Changing a nanobody against YhfA, trial by trial

The starting design is a nanobody of 113 residues aimed at Protein YhfA from Chloroflexota. Nothing here is measured in a lab: structures and binding effects alike are computational predictions.

The target sequence, which may be one domain of the protein: MSEHIKSAHLVWEGKGLAFRAIGGSGYQIRFDNPPGPGSASPMELVAFASAGCTASDVISILQKKQQQVVEFEVNVLGIRAAEHPQVFTEIDLEFVFTGHQIDPKAVERSIELSLTKYCSVNLMLEKAVKIKHRYRIIEVEAV

The starting nanobody: DVQLVESGGGLVQPGGSLRLSCAASESFFSALSWAWYRQGPGEQRELVAVITAAGTTRYADSVKGRFTISRDNAKNMVYLLMSNLRPEDTAVYYCNRVNREPWGQGTQVTVSS

This is the structural model for those sequences.
């Protein structure tokens, strides 16, 4: 039963729009509107979830393919509708790999597998949000 | 925005040693690879050494065995220990991430007798 359930507990701070939250894993976060250095907005958390889910799949697959990735980052941009409730209409993911002789086909396959099969977050989101992606490979030239 | 401050350069005789330092104002410092580059008079900037987040190092053939790159993740510092310096090592030395902008001011190393 619990293996198929994610949980969270939120408590209003009694003032403004700020909440303290704890997830079922024990991870704690504060969110607010507007967000700040110690708090996130709910829409930021959606962007984090989209990028983090796929990034985890991608790096795992590339490690299994024995790709020499020395640095990996993901830039995410969520485009909101102009009208309320200003939902994300598009999420743009940029995957940036730095390493030695990284195979572009391995990168392309890892992203495809995540976005079509493994990433539960983006498979949920894609029903309402256009998910776009691109990647860059930066070669570490030993000389 | 990342700020890069190189220091430790100077005038040294051939065969001498210098230790360069780089302070990087980067919140993800420990997860990133860091590199030293150099640019001699009228030359293009060239990669000298790289150290990965895992601590693996790589060097240009022209400096192998003479230069050592290292990092201190607690202080967000990158170092280049240069030994047995030669006149051809004369250059402005820069630290950065691999193939990234912007660049710092650099630190001048001059090797002359």

Residues are numbered sequentially along each chain, with no antibody numbering scheme. The nanobody sits against a set of target strands and the loops beside them. Its CDR3 residues Arg97 and Arg100 form salt bridges with the target's Glu71 and Glu73, while Val98 lies on the target's Thr98 and Val140. In CDR1, Leu32 rests against Glu71, and Ser33 makes a backbone hydrogen bond to it. In CDR2, Val50, Thr52 and Arg58 meet the target's Val140, Val70 and His100, respectively. Framework residues Leu47 and Ala60 touch Glu141 and Val143 in the target's tail.

Each trial changes the best design so far, called the parent, and is compared with it. Changes always refer to the nanobody.

Trial 1. S33K/R97K replaces the CDR1 serine that hydrogen bonds to the target's Glu71 and the CDR3 arginine that pairs with Glu71 and Glu73. The combination is predicted to be very harmful, and the parent stays. The variant has no reliable pose from which to read contacts. Lysine may be too long for position 33 or a poor substitute at 97, but this trial cannot separate the two.

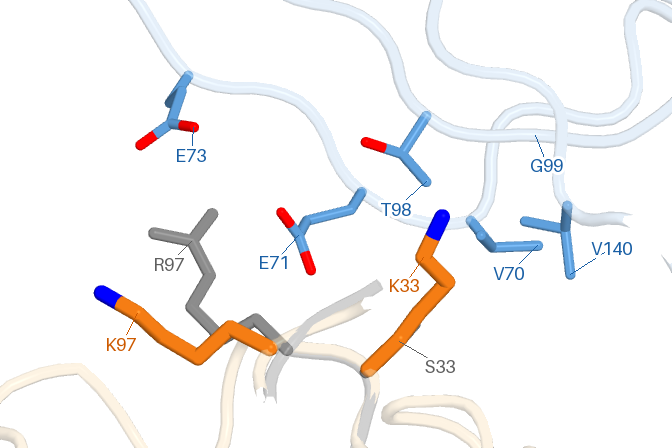
S33K/R97K is laid onto the parent's pose near the target's Glu71 and Glu73, with old side chains gray, new ones orange and target residues blue. Only one of the repeated predictions is pictured each time, with dashes for its possible hydrogen bonds; the discussion ignores those that don't recur across predictions.

Trial 2. S33A/V50Y/Y59I changes that same serine, the CDR2 valine lying on the target's Val140, and a CDR2 tyrosine that only grazes Val143. This variant is expected to be a stronger binder and becomes the parent. Ala33 keeps the backbone hydrogen bond to Glu71, and Ile59 remains marginal. Tyr50 spreads across the target's Val70, His100 and Val140 and hydrogen bonds to His100. A broad ring with a polar tip plausibly suits this mixed patch, though the gain belongs to the three changes together.

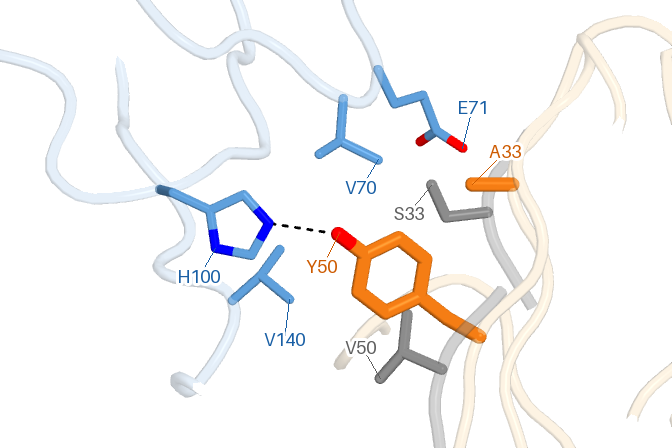
V50Y and S33A are shown with the target's Val70, Glu71, His100 and Val140.

Trial 3. L32E/I59V/V98N alters the leucine against the target's Glu71, the isoleucine at the fringe of Val143, and the valine on Thr98 and Val140. The set is computed to be strongly unfavorable and is dropped. No dependable placement emerges. Glu32 would bring negative charge toward an acidic patch, and Asn98 would put a polar amide on a largely nonpolar surface, so either could contribute.

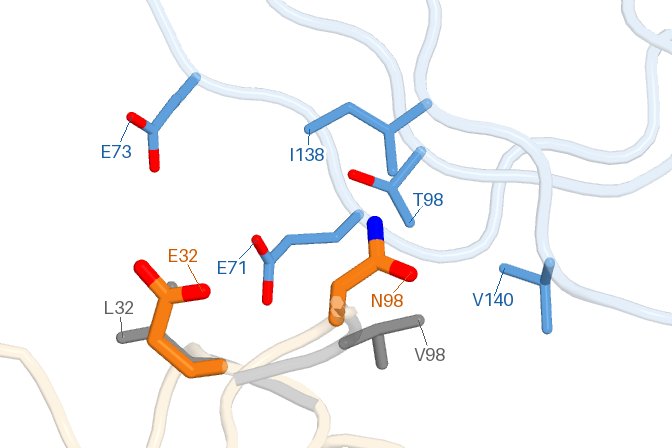
V98N and L32E are overlaid on the parent's pose beside the target's Glu71, Glu73, Thr98 and Val140.

Trial 4. R97S acts alone on the CDR3 arginine that bridges to the target's Glu71 and Glu73. The prediction is a much weaker binder, so Arg97 stays. The variant cannot be positioned with confidence. Serine is short and neutral, which suggests that the interface depends on the arginine's reach, its charge or both.

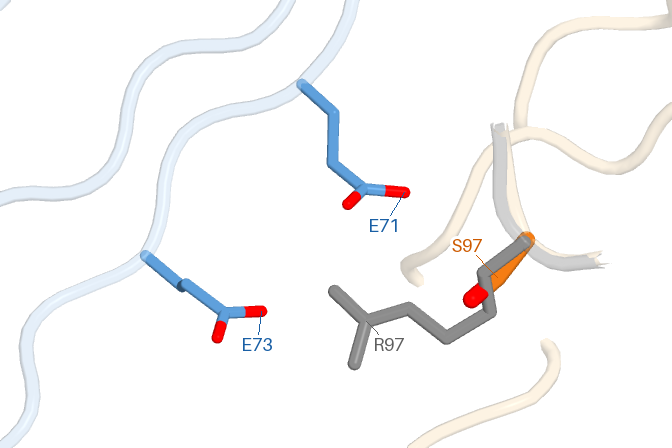
R97S is placed on the parent's pose next to the target's Glu71 and Glu73.

Trial 5. L32E/I59W/R100G changes the leucine on the target's Glu71, the isoleucine near Val143, and Arg100 in CDR3. In the parent, this arginine pairs with the target's Glu71 and Glu73, hydrogen bonds to Thr98 and leans on Ile138, while lying near the like charge of Arg136. The changes are predicted to be severely harmful and are not kept. The pose is again uncertain. Removing a positive charge and adding a negative one beside the glutamates is a likely cause, although the bulky tryptophan could also matter.

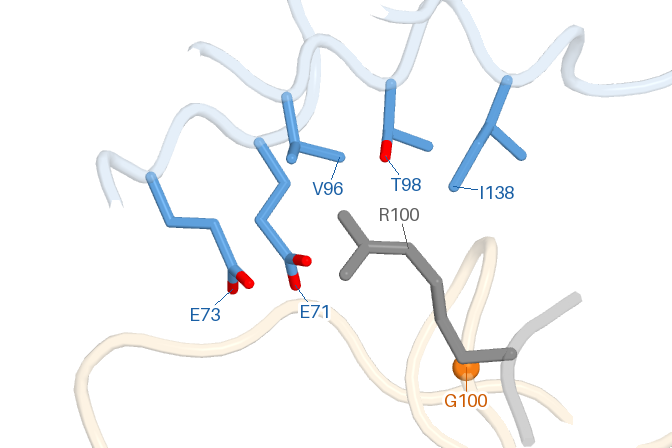
R100G is mapped onto the parent's pose among the target's Glu71, Glu73, Thr98 and Ile138.

Trial 6. T52Y enlarges a CDR2 threonine that by now just brushes the target's Val70. The change is computed to be unfavorable, and the parent is retained. Without a trustworthy pose, the reason is unclear. There may simply be too little room for a ring here.

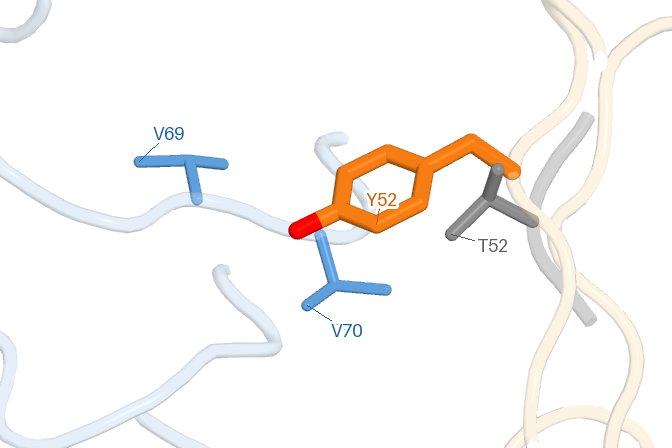
T52Y is shown beside the target's Val69 and Val70.

Trial 7. Y50V restores the original valine in place of the tyrosine that covers the target's Val70, His100 and Val140. A weaker binder is expected, so Tyr50 remains. The variant has no well-defined pose. This reversal isolates one change from trial 2 and shows that the tyrosine contributes in the predictions, probably because valine can neither cover as much surface nor hydrogen bond to His100.

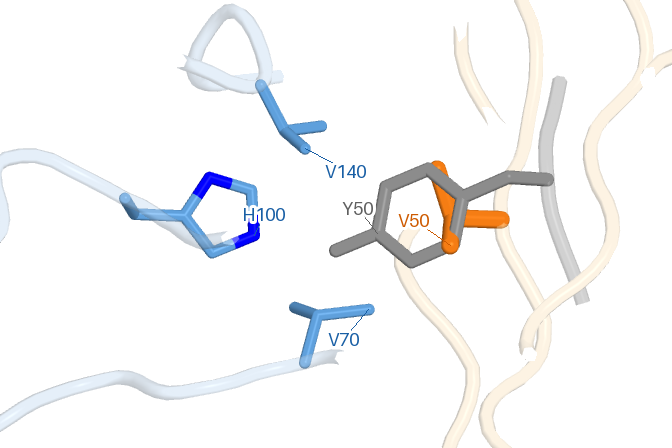
Y50V is shown with the target's Val70, His100 and Val140.

Trial 8. L32Q/A54G replaces the CDR1 leucine against the target's Glu71 and a CDR2 alanine with no lasting target contact. The pair is predicted to be helpful, and both changes enter the parent. Gln32 still rests on Glu71, and Gly54 stays out of contact. Elsewhere, the nanobody's Asn99 gains a hydrogen bond to the backbone of the target's Glu139, while Arg100 leaves Ile138. A neutral amide may be a better neighbor for glutamate than leucine is, or glycine may ease the CDR2 turn, but neither is tested alone.

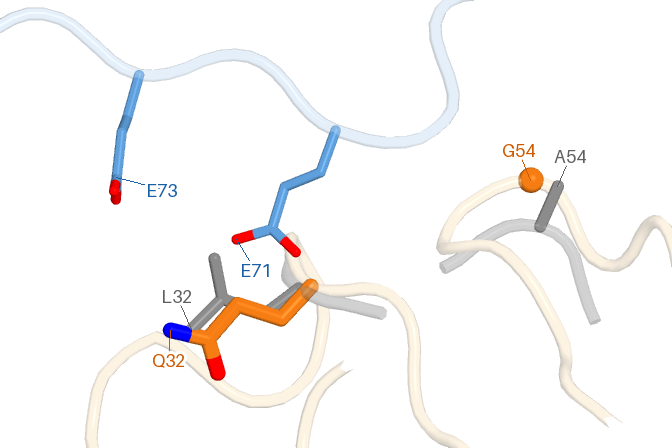
L32Q/A54G is shown with the target's Glu71 and Glu73.

Trial 9. Q32R/A33S/I59Y changes the glutamine on the target's Glu71, an alanine now only skimming Val70 and Glu71, and the isoleucine at the edge of Val143. Together they are computed to be unfavorable, and the parent stands. Arg32 forms salt bridges with Glu71 and Glu73, Ser33 hydrogen bonds to the backbone of Val70, and Tyr59 remains peripheral. However, the nanobody's Arg100 loses its bridge to Glu73 and returns to Ile138, and Asn99 lets go of Glu139. The extra arginine may compete for glutamates that already have partners.

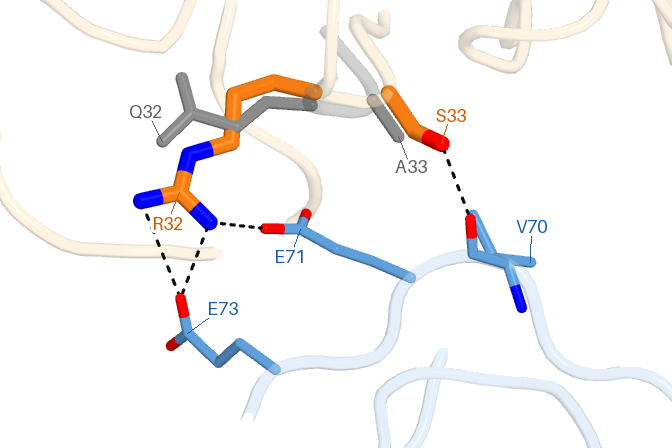
Q32R and A33S are shown against the target's Val70, Glu71 and Glu73.

Trial 10. Q32F/A33S revisits the two CDR1 residues beside the target's Glu71 and Val70. This design is expected to be a far weaker binder and is set aside. Phe32 lies on Glu71, Ser33 again bonds to the Val70 backbone, and the nanobody's Tyr50 gains contact with Val143. These contacts do not explain so large a drop. A nonpolar ring may sit poorly by a carboxylate, but A33S is shared with trial 9 and could be a cost in both.

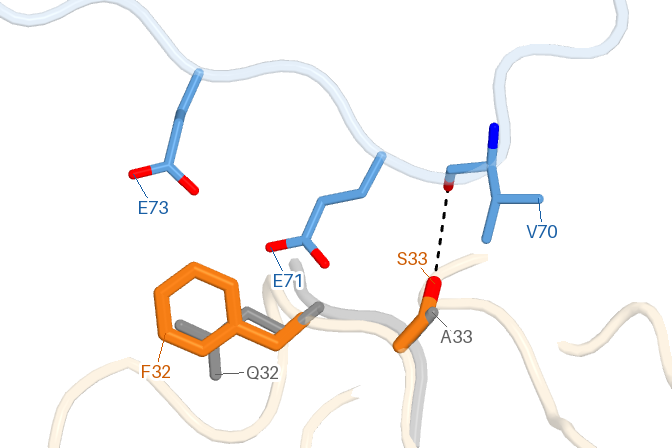
Q32F/A33S is shown near the target's Val70, Glu71 and Glu73.

Trial 11. R58Q swaps a CDR2 arginine that in this parent lies against the target's Val143. The change is predicted to be harmless but brings no clear gain, so the parent keeps Arg58. Gln58 makes only glancing contact with Val143. Neither the charge nor the closer packing appears to matter much here.

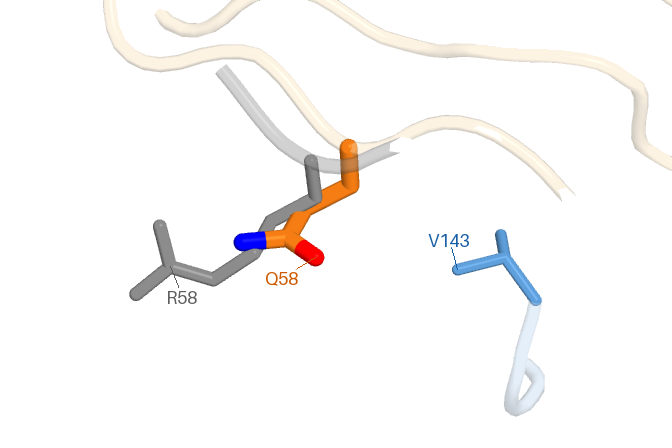
R58Q is shown next to the target's Val143.

Trial 12. T52S/R58I changes the threonine that brushes the target's Val70 and the arginine on Val143. The result is computed to be highly unfavorable, and neither change is adopted. No convincing pose is found, and the parent's modest contacts do not account for that. Losing the threonine's methyl group or adding a branched side chain at 58 might disturb the shape of CDR2.

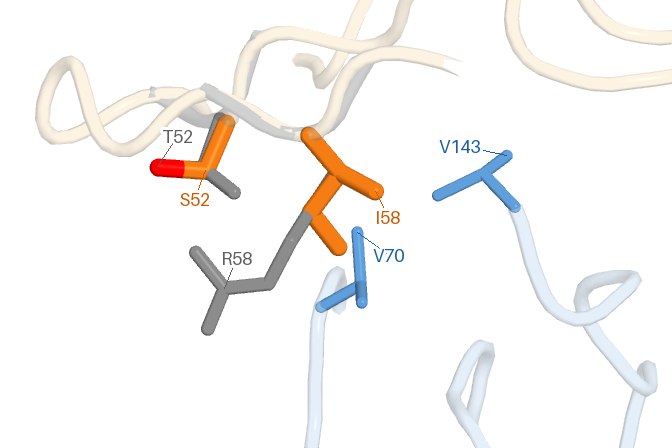
T52S/R58I is superimposed on the parent's pose with the target's Val70 and Val143.

Trial 13. V98F enlarges the CDR3 valine that sits on the target's Thr98 and Val140. It is predicted to be harmful, so Val98 stays. Phe98 keeps those contacts and also reaches Val70, but neighboring Asn99 loses its hydrogen bond to the target's Glu139 backbone. The ring probably shifts the loop, costing more than the added contact returns.

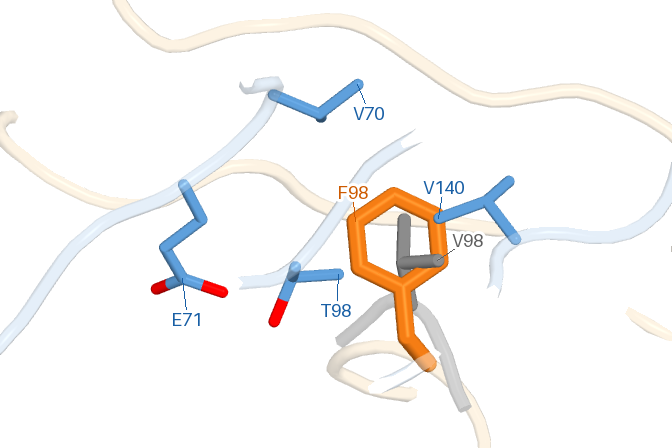
V98F is shown among the target's Val70, Glu71, Thr98 and Val140.

Trial 14. N99V replaces the CDR3 asparagine that hydrogen bonds to the backbone of the target's Glu139. The variant is expected to be a stronger binder and takes over as parent. Val99 nestles against the target's Ile138 and Val140. The nanobody's Leu47 gains a backbone hydrogen bond to Glu141, while Val98 slips off Thr98. Covering nonpolar side chains seems to be worth more here than the asparagine's hydrogen bond, which competes with water.

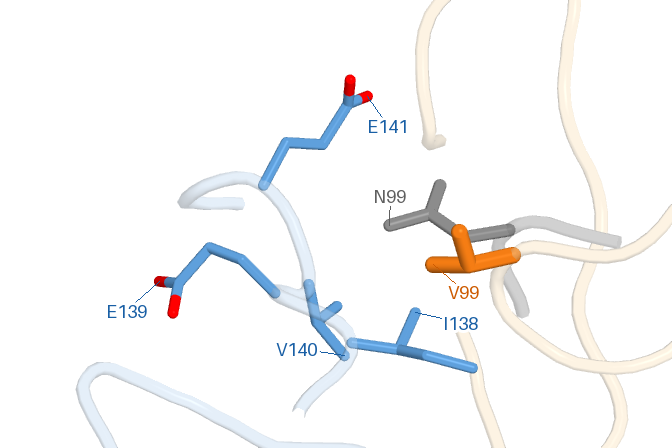
N99V is shown with the target's Ile138, Glu139, Val140 and Glu141.

Trial 15. F28L changes a CDR1 phenylalanine that has no consistent contact with the target. It is computed to be favorable and is carried forward. Leu28 makes no consistent contact either, so the interface offers no explanation. An indirect effect on the shape of CDR1 is possible.

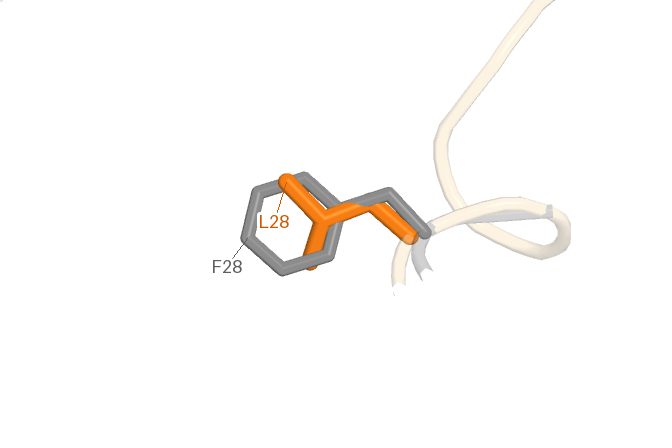
F28L is shown with no target residue near enough to draw.

Trial 16. R97K, this time alone, changes the arginine paired with the target's Glu71 and Glu73. The prediction is a far weaker binder, and Arg97 is kept. Lys97 holds no steady contact with the target, and the nanobody's Ala33 loses the backbone hydrogen bond to Glu71 that it makes in this parent. Positive charge alone appears insufficient. Arginine's longer reach and flat guanidinium group probably let it span the glutamates in a way that neither lysine nor serine can.

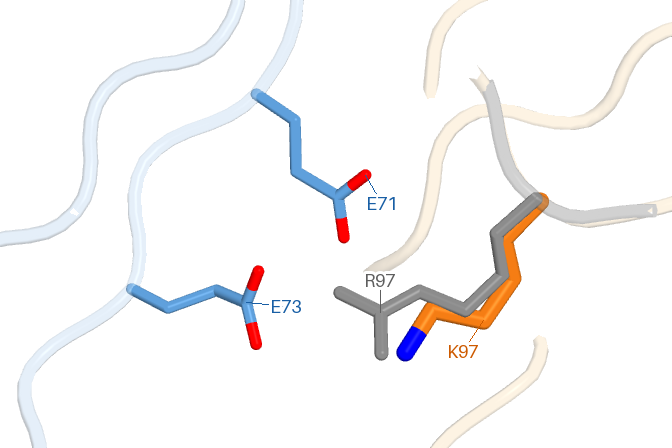
R97K is shown beside the target's Glu71 and Glu73.

The best design overall comes from trial 15 and carries F28L/L32Q/S33A/V50Y/A54G/Y59I/N99V. It has a confidently modelled interface and is predicted to be a much stronger binder than the start.

Its sequence: DVQLVESGGGLVQPGGSLRLSCAASESLFSAQAWAWYRQGPGEQRELVAYITAGGTTRIADSVKGRFTISRDNAKNMVYLLMSNLRPEDTAVYYCNRVVREPWGQGTQVTVSS

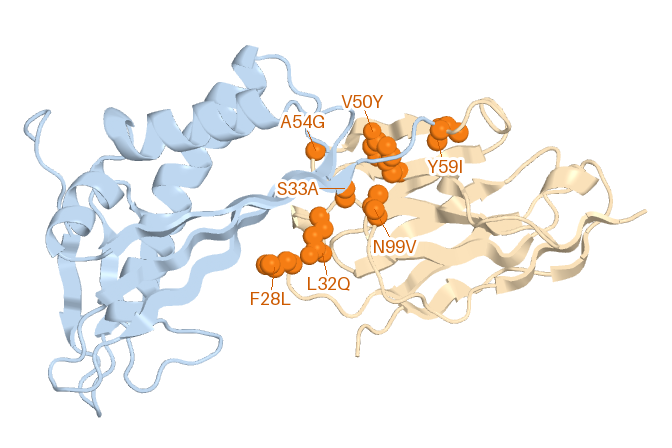
The whole final complex is shown with the target pale blue, the nanobody pale orange and the side chains that differ from the start as orange spheres.

Against the target's Glu71 and Glu73, the predictions favor arginine at nanobody position 97, the clearest requirement. Arg100 supports it by pairing with Glu73 and hydrogen bonding to the target's Thr98, although its removal is tested only alongside other changes. In CDR1, neutral Gln32 and small Ala33 fit beside Glu71. Designs with glutamate, arginine or phenylalanine at 32 all fare worse, always in combination with other changes.

On the neighboring surface, the predictions favor tyrosine at 50 to cover the target's Val70 and hydrogen bond to His100. They also favor compact, nonpolar valines at 98 and 99 against Val70, Ile138 and Val140, with framework Leu47 holding Glu141 and Val143. Position 58 accepts arginine or glutamine, and leucine is preferred to phenylalanine at 28, away from the interface. The changes to avoid are lysine or serine at 97 and the bulky rings tried at 52 and 98.